Mutating a minibinder against apolipoprotein D

The target is apolipoprotein D from Labrus bergylta: SFYFLDLCPKAAVQENFDAARYLGKWYDIQRLPHSFQKGECCTATYSLKSPGVIGVMNQELLADGTINSISGSAWAKDASEPAKLLVSFFEFSPPASYWVLSTDYDNYSLVYSCTDLGVAHVEFAWIMSRQPTLSEETLEDLHSTLMSIGVKVEKLLTTNQDPALCSAM

The starting binder, 77 residues long: EEYYGMSEKEYKKFILDKLFKEFEEVVDERYKFLLKELKKMMEEDIEEMSMEEFKKFVKEFKRKLKKAKKKKKKKKQ

Modelled complex:
Amino acid sequence: SFYFLDLCPKAAVQENFDAARYLGKWYDIQRLPHSFQKGECCTATYSLKSPGVIGVMNQELLADGTINSISGSAWAKDASEPAKLLVSFFEFSPPASYWVLSTDYDNYSLVYSCTDLGVAHVEFAWIMSRQPTLSEETLEDLHSTLMSIGVKVEKLLTTNQDPALCSAM
Amino acid sequence: EEYYGMSEKEYKKFILDKLFKEFEEVVDERYKFLLKELKKMMEEDIEEMSMEEFKKFVKEFKRKLKKAKKKKKKKKQ
């Protein structure tokens, strides 16, 4: 499940994470389910908003054919840990953790988010790609990394990125 | 186990509902939106537990609740 009656796991993150190389568009390939996504063809686009602040734009294609967009900001909580980001979409909501566990910048990104609620923690995860697809070999490697921190990879959902559906994105 | 005339499934849900009422009291207001999702996930898990496993789950939940209540009380001082 995406919860446990213990603290969020410790996880190794991307060494020497370079936020400048991480900018641009990412396609959502797989994710742990959450109730907030309603569409397909999901993408995240990252841009430089100001020094130390990344602009975030997440988009999805809804069943009625409209594009739903949400914008926010991301930044490193501690500059010495550049791969451990915080993301905010709403001024009055707490920022969410966004840990880049692994990325090669040009192909894939593995993102993990975990929130401790005292009695339990809630986790989210995303596998993203610079292309609407990702090879089976890469997916297997990323699944192994998620399993090593206790994530149940059988719970991952695949996002529809079929070009026939997603061409307007 | 038949308890208060409930089936096992009904009893498990009854206990979980009570635990979540207490849990809501100690969770930061800004994060309460996650509790509905979390409860649904736990409801699914407890259906698959034996009663022995469920009793262990409840014991651990209560232990963490007690700890969380202490932490919240300290923060208000």

All structures and binding outcomes here are computational predictions, and none has been measured.

1. The Phe23Leu/Glu29Asp/Tyr31Phe/Met41Ser variant was predicted to bind about as well as its parent, the starting design. Phe31 kept the tyrosine's contacts with target Pro94, Thr115 and Leu117, suggesting the hydroxyl was dispensable. Leu23 lost target Leu117, Ser41 kept the methionine's partners, and position 29 stayed off the interface. The parent was retained.

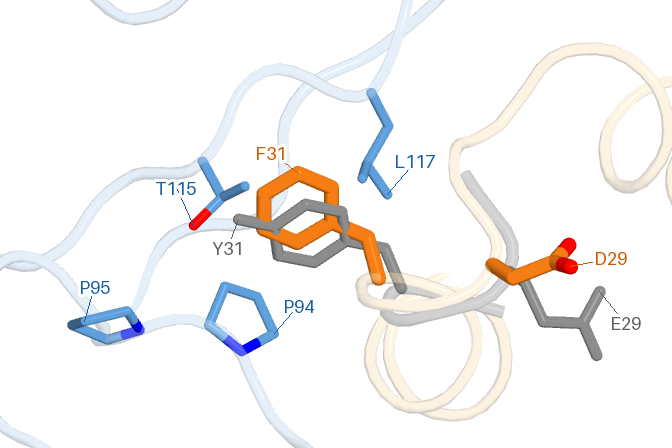
Tyr31Phe and Glu29Asp are shown with target Pro94, Thr115 and Leu117, with old side chains gray, new ones orange and target residues blue. Dashes in these pictures mark polar contacts in a single prediction; the text counts only contacts that most of the models share.

2. Phe33Tyr/Phe61His bound more strongly than the parent in the prediction. On helix 3, position 61 switched from target Val119 to Phe4, while Tyr33 on helix 2 only grazed the target. Nearby, binder Glu37 gained target Phe36 and binder Met41 gained target Phe124. Other contacts were lost, leaving the cause unclear. This variant became the parent.

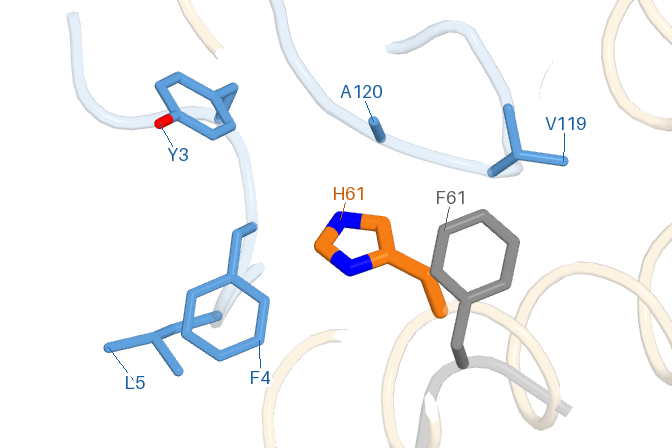
Phe61His is shown with target Phe4, Leu5 and Val119.

3. For Leu34Trp/Asp45Gly, predicted binding deteriorated sharply, and the variant could not be placed reliably on the target. Leu34 had nestled among target Thr115, Leu117, Val122 and Phe124, where tryptophan may be too bulky. Glycine also removed Asp45's hydrogen bond to target Tyr3 and salt bridge to Lys155. Both mutations were dropped.

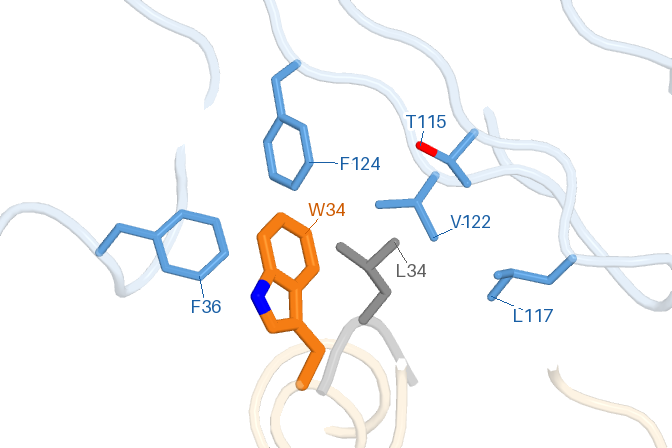
Leu34Trp, laid onto the parent's pose, is shown with target Thr115, Leu117, Val122 and Phe124.

4. Introduced together, Arg30Gly/Tyr33Met/Met41Arg/Lys64Arg improved predicted binding. Arg41 traded methionine's nonpolar contacts for hydrogen bonds to the backbone of target Pro33 and Glu123. Arg64 stayed against target Val119 and added a salt bridge to Asp6. Met33 settled on target Phe36, while Gly30 loosened the contact with Pro94. The new polar links plausibly helped, though no mutation was isolated. All four were carried forward.

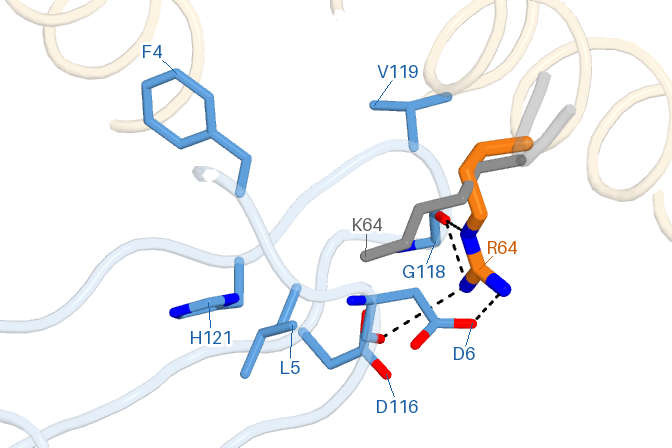
Lys64Arg is shown with target Leu5, Asp6 and Val119.

5. The Glu37Ile/His61Phe variant was expected to bind more avidly than the parent. Ile37 gave up glutamate's hydrogen bonds to target Ser35 and lay against His34 and Phe124. The restored Phe61 rested on target Val119, which histidine had by then only brushed, and binder Phe23 gained target Leu117 and Ala120. Better hydrophobic coverage may explain the gain. This became the parent.

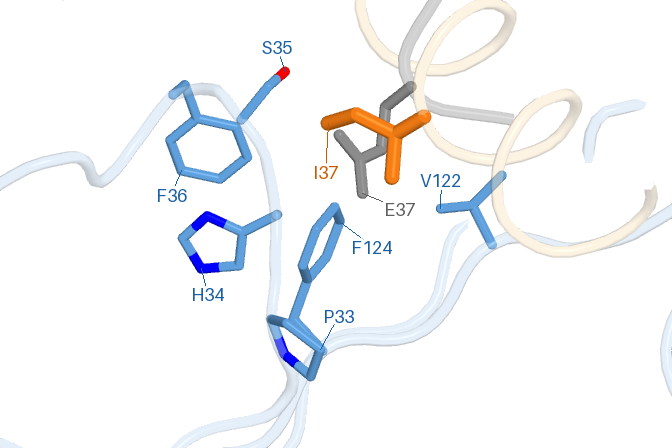
Glu37Ile is shown with target His34, Ser35 and Phe124.

6. Gly30Tyr/Arg64Ile bound far more weakly in the prediction, with no dependable bound arrangement. In this parent, Arg64 lay along target Leu5 and Val119 and hydrogen-bonded to the Leu5 backbone, which isoleucine's side chain cannot do. Tyrosine may also have strained the binder's loop near target Pro94. The pair was discarded.

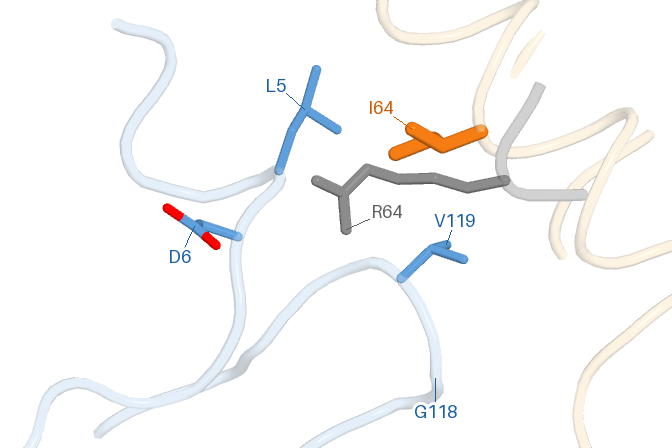
Arg64Ile is shown with target Leu5, Asp6 and Val119.

7. With Met42Ile/Phe61Val, binding probably deteriorated. Ile42 still met target Phe4, but the smaller Val61 left Val119 for Leu5, and binder Phe23 lost target Leu117 and Ala120. Thinner coverage of that target loop may have been the cost. The parent stayed.

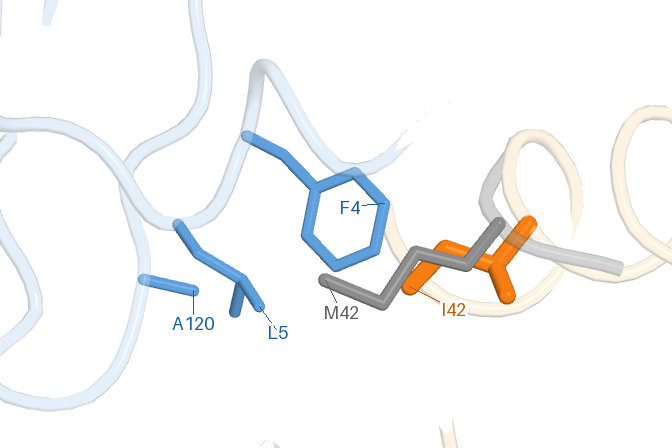
Met42Ile is shown with target Phe4, Leu5 and Ala120.

8. Gly30His/Glu53Leu was a neutral change for predicted binding. His30 touched target Pro94 and hydrogen-bonded to the Phe92 backbone, while Leu53 made firmer contact with target Phe2 than glutamate had. These additions at the edges brought no evident benefit and were not kept.

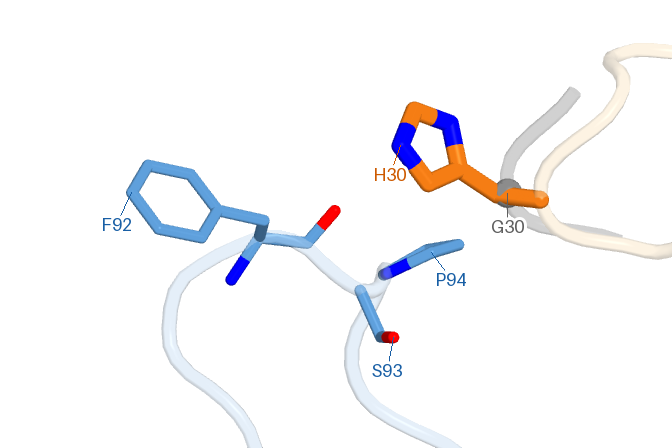
Gly30His is shown with target Phe92, Ser93 and Pro94.

9. The Leu34Ile/Ile37Phe/Leu38Met/Lys56Met variant was likely to bind far less avidly than the parent. Ile34 kept only target Val122, and Phe37 moved to Ser35, so both lost Phe124. Met38 exchanged target Phe4 for Tyr3 and Ala120, Met56 let go of Phe2, and binder Arg41 lost its bond to target Pro33. Helix 2 apparently fitted less well, and the variant was set aside.

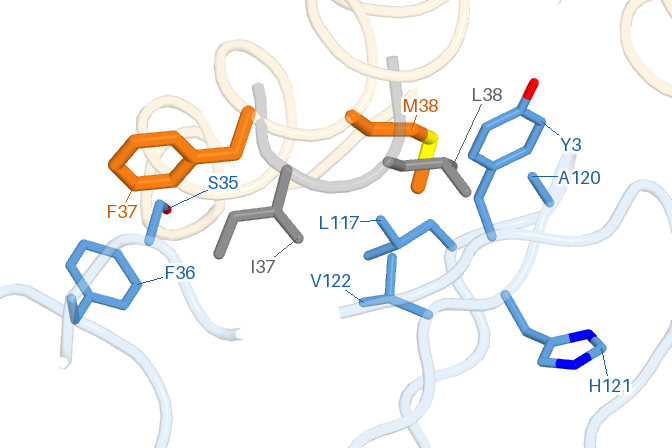
Leu38Met and Ile37Phe are shown with target Tyr3, Ser35, Ala120 and Val122.

10. Ile37Tyr/Arg41Trp was computed to bind much less strongly. Tyr37 left target His34 and Phe124 for Ser35 and Phe36, much as phenylalanine had. Trp41 spread over target Phe2, Tyr3, Val122 and Phe124 but lacked arginine's backbone hydrogen bonds. The added aromatic surface seemingly could not make up for those losses, and neither mutation was kept.

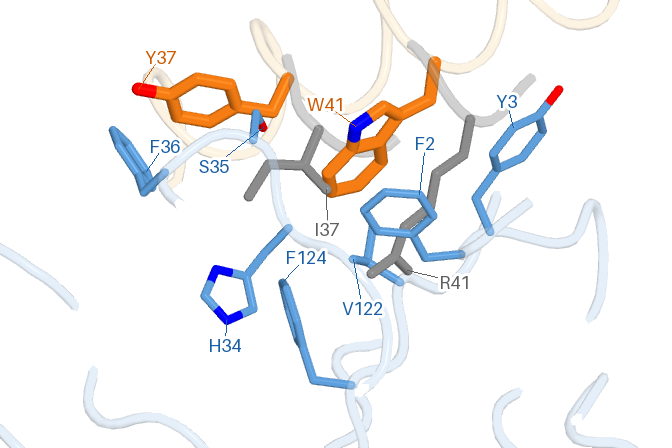
Arg41Trp and Ile37Tyr are shown with target Tyr3, Ser35, Phe36 and Phe124.

11. For Phe23Leu/Leu34Met/Asp45Ile/Lys56Ile, predicted binding fell steeply. Met34 held only target Thr115, losing Val122 and Phe124, and Ile45 forfeited the salt bridge to target Lys155. Leu23 kept only target Val119, while Ile56 stayed on Phe2. Since Phe23Leu had been tolerated in variant 1, positions 34 and 45 were the likelier causes. The parent was retained.

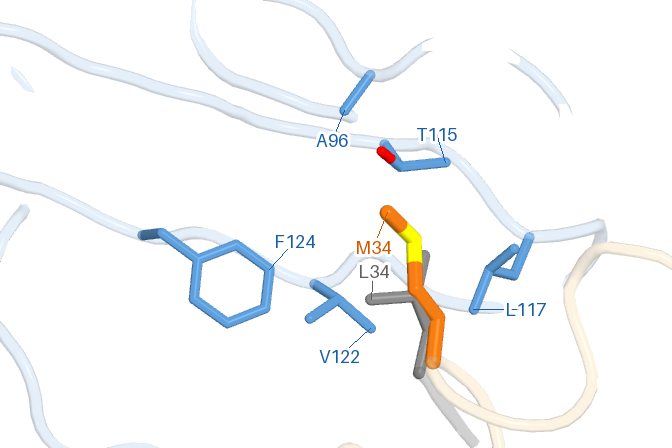
Leu34Met is shown with target Thr115, Val122 and Phe124.

12. Tyr31Phe/Glu60Met left predicted binding essentially unchanged. Phe31 again reproduced the tyrosine's contacts. Met60 kept target Leu5 and added Phe2, and binder Arg64 gained hydrogen bonds to the backbone of target Gly118 and Val119. The extra contacts brought no clear advantage, so the parent stayed.

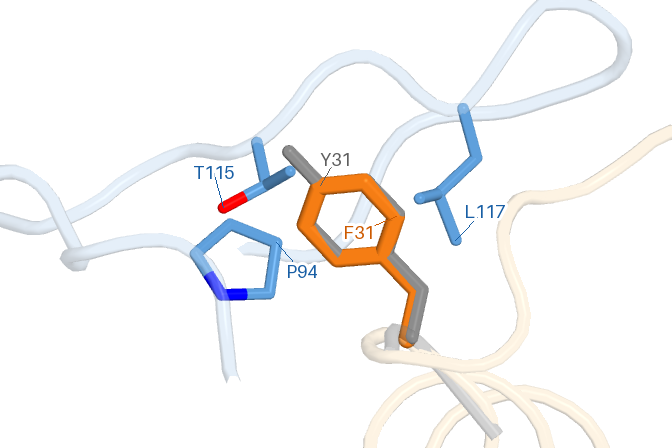
Tyr31Phe is shown with target Pro94, Thr115 and Leu117.

13. The Tyr31His/Lys56Gln/Phe57Met/Phe61Glu variant was expected to bind less avidly. His31 lost target Thr115, Gln56 lost Phe2, and Met57 lost Leu5. Glu61 scarcely reached target Val119, a nonpolar side chain with little to offer a carboxylate. Binder Arg64 regained its salt bridge to target Asp6, but the lost packing apparently mattered more. The variant was dropped.

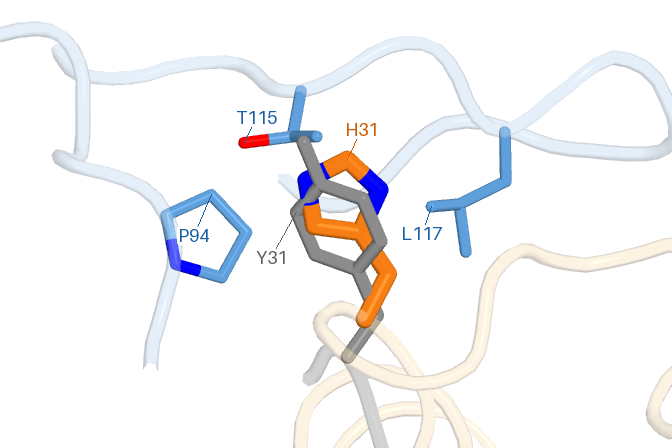
Tyr31His is shown with target Pro94, Thr115 and Leu117.

14. Arg41Glu/Phe57Lys bound far less strongly in the prediction. Glu41 could not donate hydrogen bonds to the backbone of target Pro33 and Glu123, and only skimmed the surface. Lys57 still reached target Phe2 and Leu5 and added Phe4, but put a charge among greasy side chains. Either could have hurt, and neither was kept.

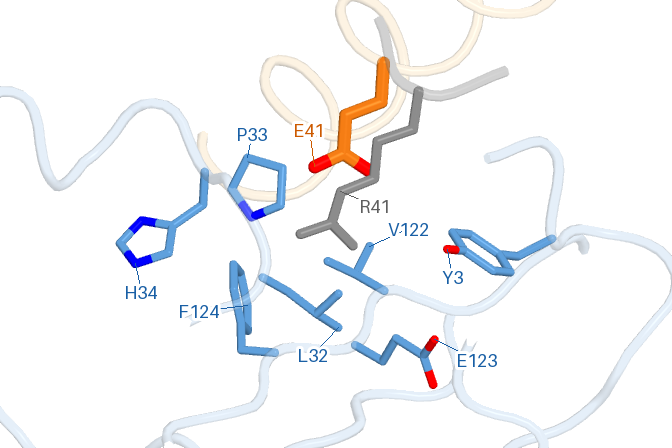
Arg41Glu is shown with target Pro33, His34 and Glu123.

15. With Arg41His/Arg64Trp, predicted binding deteriorated greatly and the binder shifted on the target. His41 sat by target Ser1 and Phe2, while Trp64 lay on Gly118 and Val119. The backbone hydrogen bonds of both arginines were gone, suggesting they had helped hold the binder in place. The parent was retained.

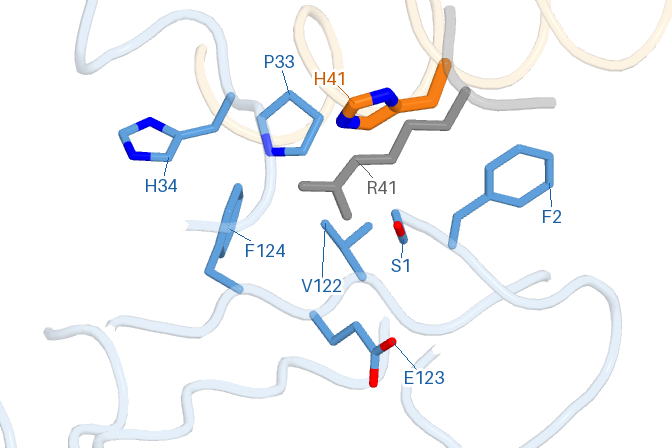
Arg41His is shown with target Ser1, Phe2, Pro33 and Glu123.

The best design was variant 5, predicted to bind far better than the start and with a confidently modelled interface. Its net mutations were Arg30Gly/Phe33Met/Glu37Ile/Met41Arg/Lys64Arg.

Its sequence: EEYYGMSEKEYKKFILDKLFKEFEEVVDEGYKMLLKILKKRMEEDIEEMSMEEFKKFVKEFKRRLKKAKKKKKKKKQ

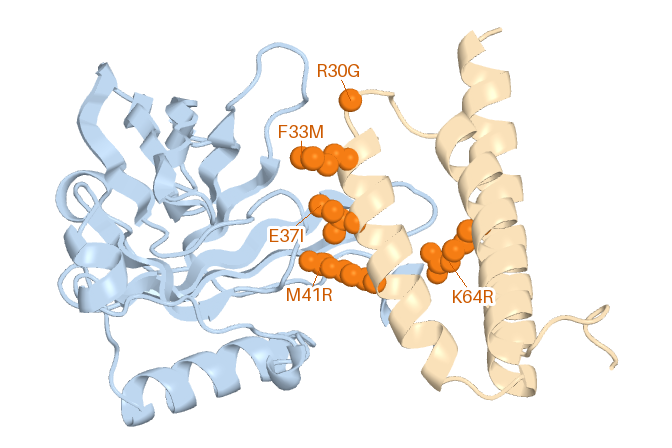
The whole final complex is shown with the target pale blue, the binder pale orange and side chains that differ from the start as orange spheres.

The predictions favor a close-fitting hydrophobic face with a few polar anchors, though mutations always came in groups, so individual roles are inferred. On helix 2, the binder did best with medium-sized aliphatic side chains: Leu34 against target Thr115, Val122 and Phe124, Ile37 against His34 and Phe124, and Leu38 against Phe4 and Val122. Aromatic rings suited the flanks, with binder Tyr31 or Phe31 by target Pro94, Phe57 on Phe2 and Leu5, and Phe23 and Phe61 on the loop around Val119.

The favored anchors were binder Arg41, reaching the backbone of target Pro33 and Glu123, Arg64, reaching that of Leu5, and Asp45, paired with Lys155. The predictions argue against replacing these anchors or Leu34, putting aromatics at binder position 37, or placing charges at 57 or 61. Extra contacts from binder positions 30, 53 and 60 offered no predicted gain.